Side-chain replacements in a minibinder against an archaeal ferric-chelate reductase

The starting design was a 94-residue minibinder that laid two helices and a long loop against an archaeal ferric-chelate reductase (NAD(P)H).

Target sequence: MEKLYHLLYPMRVLLISSSHAGKDNIMPAAWVFPLSFDPPLFGAAISKKRFSYSLIHDSKAYAINTVASGMEKGMWLCGSKTGKDMDKFKEAGWKKENGKKTVLIADAPVSIECEVVDEYAAGDHIIFVGKAINVVKRREAKGLYHRGGEELEAI

Starting binder sequence: MSEEEYQAIRNALKDELFAIWSKLEKSKDKAEKEAYVRQLRAIKAQLRPLFEQGDENAAEAGDPDAYIHGDPSLPDFNSLFLAETDKLFDKAAQ

Computed backbone of the complex, before any changes:
Amino acid sequence: MEKLYHLLYPMRVLLISSSHAGKDNIMPAAWVFPLSFDPPLFGAAISKKRFSYSLIHDSKAYAINTVASGMEKGMWLCGSKTGKDMDKFKEAGWKKENGKKTVLIADAPVSIECEVVDEYAAGDHIIFVGKAINVVKRREAKGLYHRGGEELEAI
Amino acid sequence: MSEEEYQAIRNALKDELFAIWSKLEKSKDKAEKEAYVRQLRAIKAQLRPLFEQGDENAAEAGDPDAYIHGDPSLPDFNSLFLAETDKLFDKAAQ
């Protein structure tokens, strides 16, 4: 089957953090998008097969964390291993920051903490609609983009 | 071999890869760094066909997500991982 989403590259790579019942997770994601200016809404398309799905669904919160150059190893680790049986913050070497409803990645240039206000089934993914309730801007950094195929680029 | 058995092997190789990667980052000796890069490349050479086998099994099952393990929500994660880490490991040995 043709991968039609390739036609929309480049896409920004982000890290979705979430927390519920004493368990945290960090998941690399590219299908994260702004939806509304007022109120400030974002969407994150996430498969029900991901550990993050259950954490986000049950906590009604997630955070969008930008990725800077130098964070690639942690990003690959977070995508390669399940968070069910490990502390992704420790394994990636990143400091956890507690937000209002979920966990943030303190090493990230920007964190946008979202409260889930709606969920929509969209084929094999769920769109979590999140209202931004907390924004932490720590530093300026180039964004990391998936250019399609086998390339990432800092822009 | 069952997909569970393939996944156990893939997980063990990933664990080894990240452990050696951490050693590479801590190393200050060029010859030692080069040895770690060779080990990382050998692990990735073992992972590549195992990722391809997972893709083939998922296609035969008619479920593209049947054999995805880990927490990616980044399409083409495995192929991107292999290609980008080739670049990173080469730079880290310099």

All structures and outcomes here were predicted by computation, and none was tested in an experiment.

Binder helix 1 rested F18 and W21 against the target helix bearing W76, while helix 3 met the same tryptophan with F77, L80, F81 and E84. In the binder loop, D71 formed a salt bridge with target K88, S73 paired its backbone with target P28 and A30, and P75 lay against target Y5 and W31.

1. What happened to predicted binding with P72→A was that it went up. The binder loop's proline had only grazed target M27, P28, R50 and G79, whereas alanine settled against P28. Removing the ring may have let the backbone fit more comfortably, although binder D71 and D76 gave up hydrogen bonds to target G83 and Y5. A72 was carried forward.

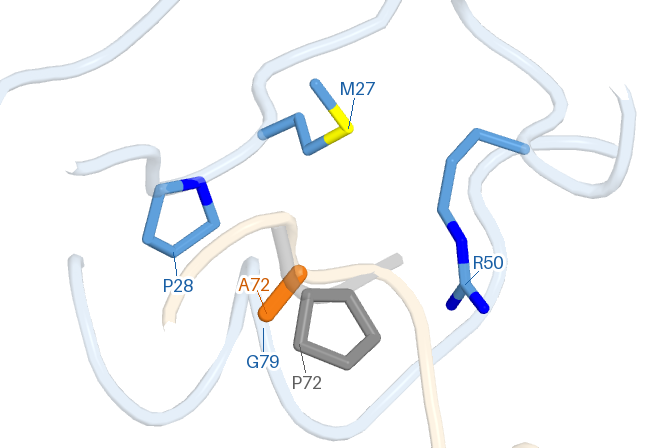
P72→A beside target M27, P28, R50 and G79, with the old side chain gray, the new one orange and target residues blue. The close-ups each come from a single predicted structure, whose polar contacts are dashed; the text follows the consensus of the predictions, so the two can differ.

2. With the best design so far as the baseline, A59→M lowered predicted affinity. The alanine, in binder helix 2, had made no lasting contact, and methionine reached target M1. Contacts also formed elsewhere, so the interface offered no clear explanation for the decline. A59 stayed.

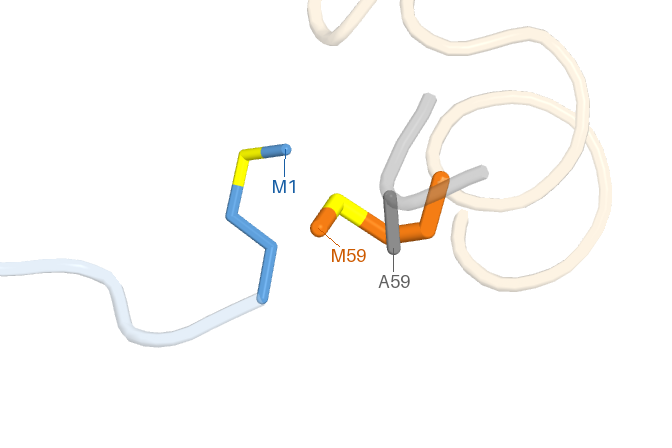
A59→M with target M1.

3. Owing to E25→R, D71→T and E84→I together, the modelled complex weakened greatly. Binder E25 and D71 had formed salt bridges with target K73 and K88, and binder E84 had hydrogen-bonded to the backbone of target L152. The variant could not be placed reliably, leaving its contacts unknown. Losing acids opposite lysines was a plausible cause, but no replacement could be singled out, and none was kept.

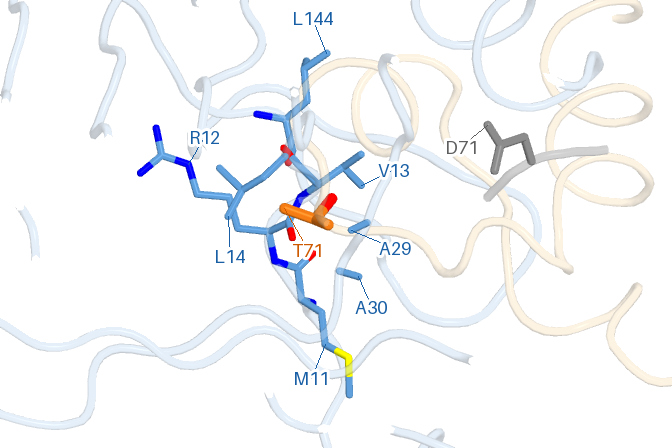
D71→T, with the variant laid onto the earlier design's pose, near target M11, R12, V13, A29 and A30.

4. The E84→N replacement seemed to help predicted binding. In binder helix 3, asparagine preserved glutamate's packing against target W76 and L152 and its hydrogen bond to the L152 backbone. It also touched target E151 and bonded to the backbone of E150. A shorter, neutral amide probably suited this acidic stretch because it could donate hydrogen bonds without adding negative charge. N84 was adopted.

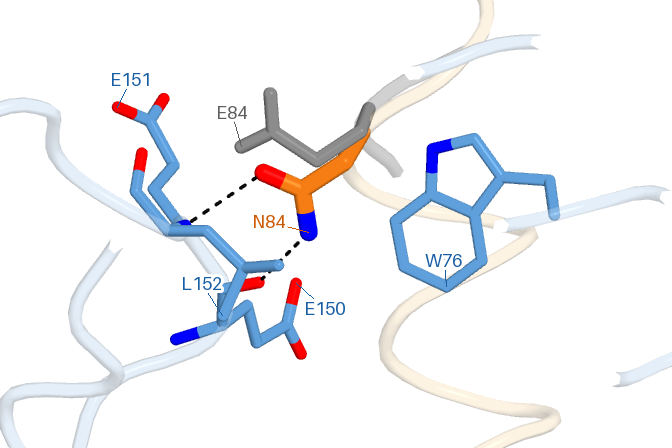
E84→N among target W76, E150, E151 and L152.

5. The variant with K14→L, W21→Y and P75→F was expected to lose affinity. In binder helix 1, L14 lacked lysine's hydrogen bond to the target S80 backbone, while Y21 still leaned on target K73. In the loop, phenylalanine left proline's place by target Y5 and W31 for V13, P28, M75 and W76, and binder S73 lost its backbone pairing with target A30. The larger ring may have displaced the loop, though its effect was not isolated. The variant was dropped.

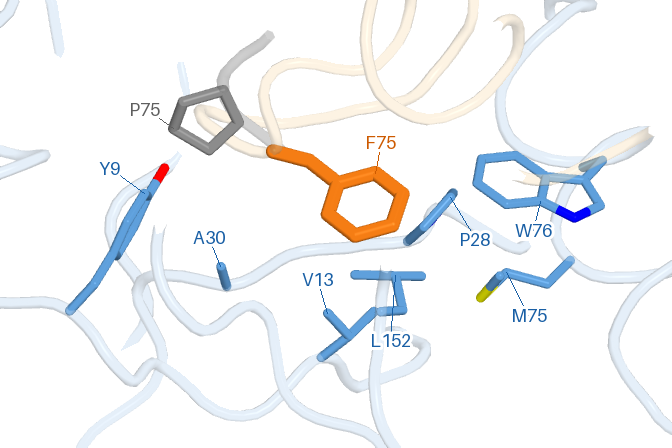
P75→F with target V13, P28, A30, M75 and W76.

6. When binding was assessed for N84→M, the variant was predicted to bind far less strongly than the best design so far. Methionine still lay against target W76, E151 and L152, but the hydrogen bonds to the E150 and L152 backbone disappeared. Packing alone apparently could not substitute for a polar group here. N84 remained.

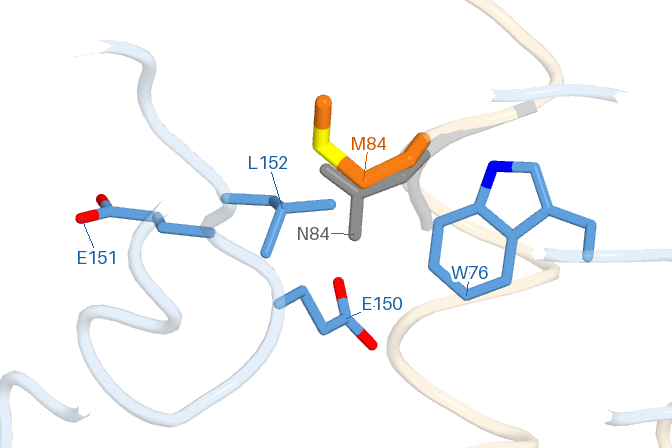
N84→M beside target W76, E150, E151 and L152.

7. With N84→A, predicted binding went down. Alanine only brushed target W76 and E150 and also lacked asparagine's hydrogen bonds. The penalty was smaller than with methionine, suggesting that nonpolar bulk carried a cost beyond the missing bonds. Asparagine was again retained.

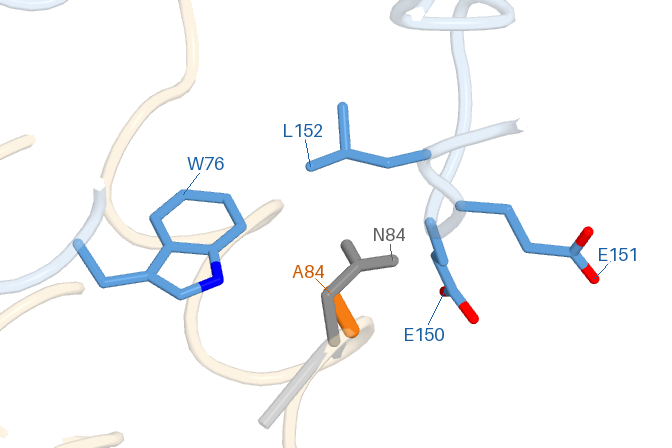
N84→A beside target W76, E150, E151 and L152.

8. Relative to the best design so far, E25→R, A66→G and F77→D sharply lowered predicted affinity. Binder E25 had paired with target K73, A66 had scarcely reached target K49, and F77 had covered target W76, G79 and S80. No dependable arrangement emerged for the variant. Charge repulsion, a looser loop and an acid in place of an aromatic ring could each have contributed. All were discarded.

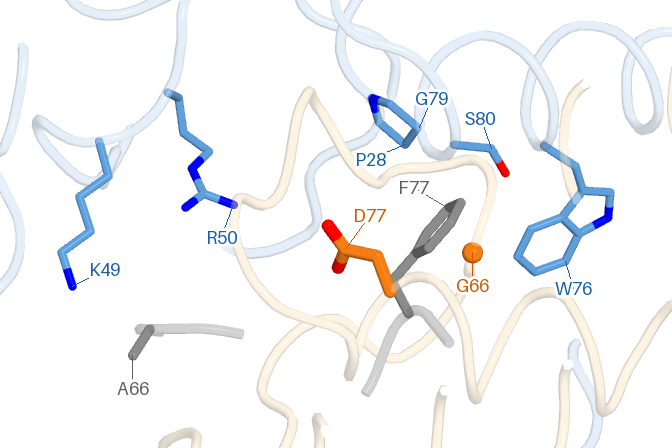
F77→D and A66→G, with the variant laid onto the earlier design's pose, near target K49, R50, W76, G79 and S80.

9. With S73→D, P75→G and T85→S, the modelled complex stayed about as strong as before. Binder D73 kept the backbone pairing and gained a salt bridge to target R50 and a hydrogen bond to H125. Binder G75 exchanged packing against target Y5 and W31 for a backbone bond to H146, and binder S85 lost touch with target W76. Gains and losses may have cancelled, and the variant was not adopted.

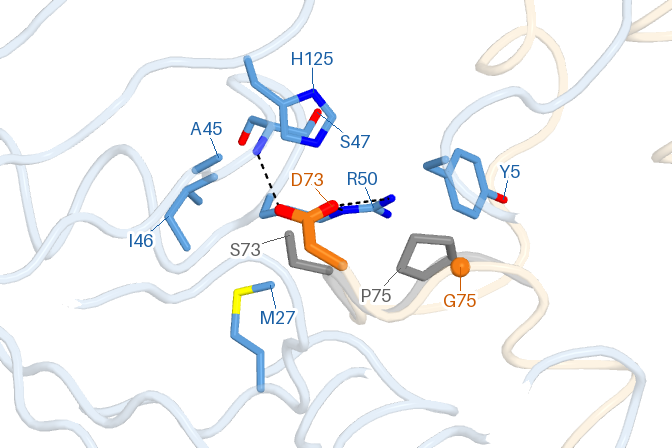
S73→D and P75→G with target Y5, M27, S47, R50 and H125.

10. The combination of F18→L, D63→Y and D71→E seemed to hurt predicted binding. Binder L18 touched target L77 and K81 but missed W76 and S80, which phenylalanine had reached. Binder Y63 lost the salt bridge to target K49. Binder E71, though still acidic, gave up target N25 and K88 and bonded to the F51 backbone, hinting that length mattered as well as charge. The effects could not be separated, and nothing was carried forward.

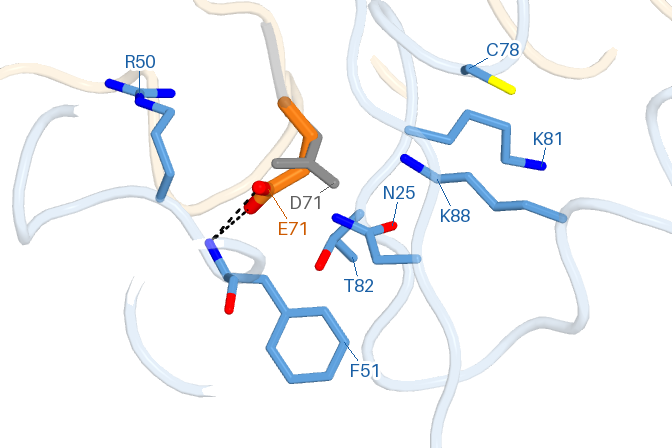
D71→E with target N25, F51, K81, T82 and K88.

11. The variant with S22→N, S73→Q and L74→I was expected to gain affinity. Binder N22 bonded to target K73 as serine had. Binder Q73 preserved the backbone pairing while reaching target I46 and hydrogen-bonding to R50, H125 and the S47 backbone. Binder I74 added target P28 and A29 to leucine's contact with V13. The loop plausibly filled its site more completely, though no single replacement could take the credit. All three were kept.

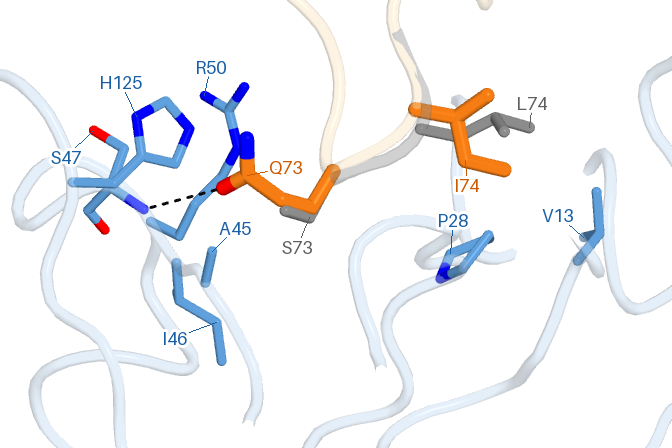
S73→Q and L74→I with target V13, P28, I46, S47, R50 and H125.

12. Assessed for binding, the variant with P75→E, F77→A and F81→K was predicted to hold the target far less strongly than the best design so far. Binder E75 stayed beside target Y5 but lost W31. In helix 3, A77 made no stable contact and K81 merely skimmed target W76, against which both phenylalanines had rested. Stripping this hydrophobic cover was a likely contributor. The variant was set aside.

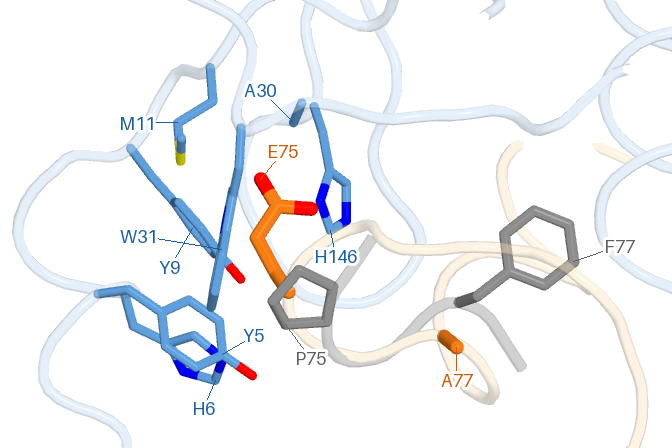
P75→E and F77→A with target Y5, H6, Y9, W31 and H146.

13. What I74→K did to predicted binding was to bring it down. The binder's isoleucine had nestled against target V13, P28 and A29, whereas lysine only glanced off R50. Neighbouring binder residues D71, A72 and Q73 lost packing too. A charged side chain probably could not seat the loop on this nonpolar patch, and I74 stayed.

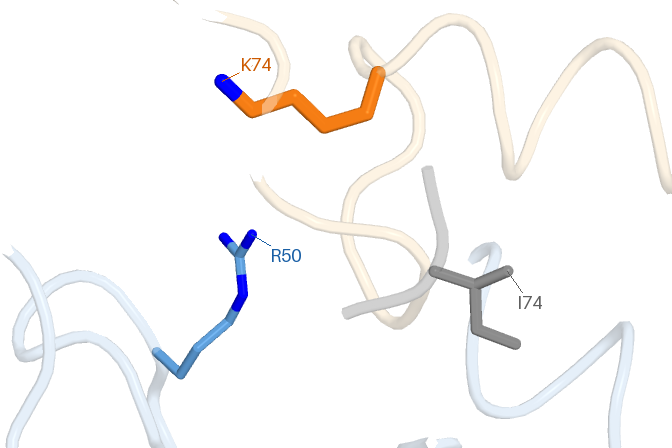
I74→K near target R50, with the old binder laid onto the new pose.

14. Against the best design so far, K14→A and D65→E raised predicted affinity. Binder A14 lost lysine's hydrogen bond to the target S80 backbone, but binder R10 supplied one instead. In the loop, E65 repeated aspartate's contacts with target S47, K49 and R50, including the R50 salt bridge. The contacts did not readily explain the gain. Both replacements were carried forward.

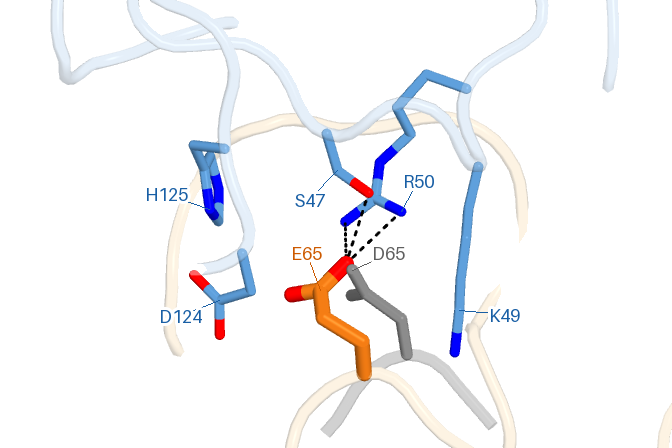
D65→E with target S47, K49, R50, D124 and H125.

15. After N11→K and K91→E, the modelled complex held about as well as before. In binder helix 1, K11 came only marginally within reach of target D85, and position 91 in helix 3 had no steady partner in either form. These peripheral charges apparently mattered little, and neither replacement was kept.

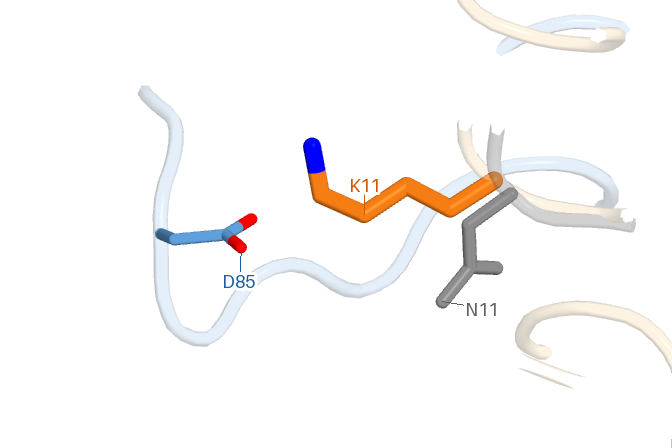
N11→K with target D85.

The best design overall was variant 14, carrying K14→A, S22→N, D65→E, P72→A, S73→Q, L74→I and E84→N. It was predicted to bind far better than the starting design, with a confidently modelled interface.

Final binder sequence: MSEEEYQAIRNALADELFAIWNKLEKSKDKAEKEAYVRQLRAIKAQLRPLFEQGDENAAEAGDPEAYIHGDAQIPDFNSLFLANTDKLFDKAAQ

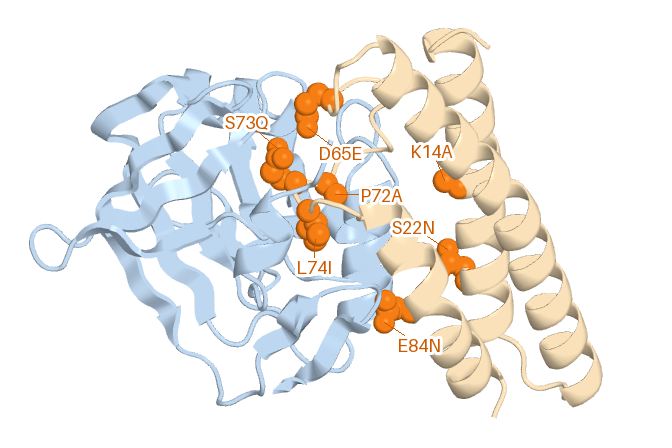
The whole final complex, with the target pale blue, the binder pale orange and side chains differing from the start as orange spheres.

The predictions favored a closely fitted binder loop: small A72, polar Q73 pairing its backbone with target P28 and A30, hydrophobic I74 against target V13, and P75 against target Y5 and W31. Around target W76, they favored nonpolar cover from binder F18, F77, L80 and F81. Binder acids at 25, 63, 65 and 71 matched target K73, K49, R50 and K88, respectively, while a short neutral amide at 84 suited the backbone near target E150.

Single replacements argued against proline at binder position 72, lysine at 74, methionine at 59, and methionine or alanine at 84. Evidence from combined replacements was less specific, but it discouraged removing the binder's phenylalanines around target W76 or breaking its salt bridges to the target's lysines.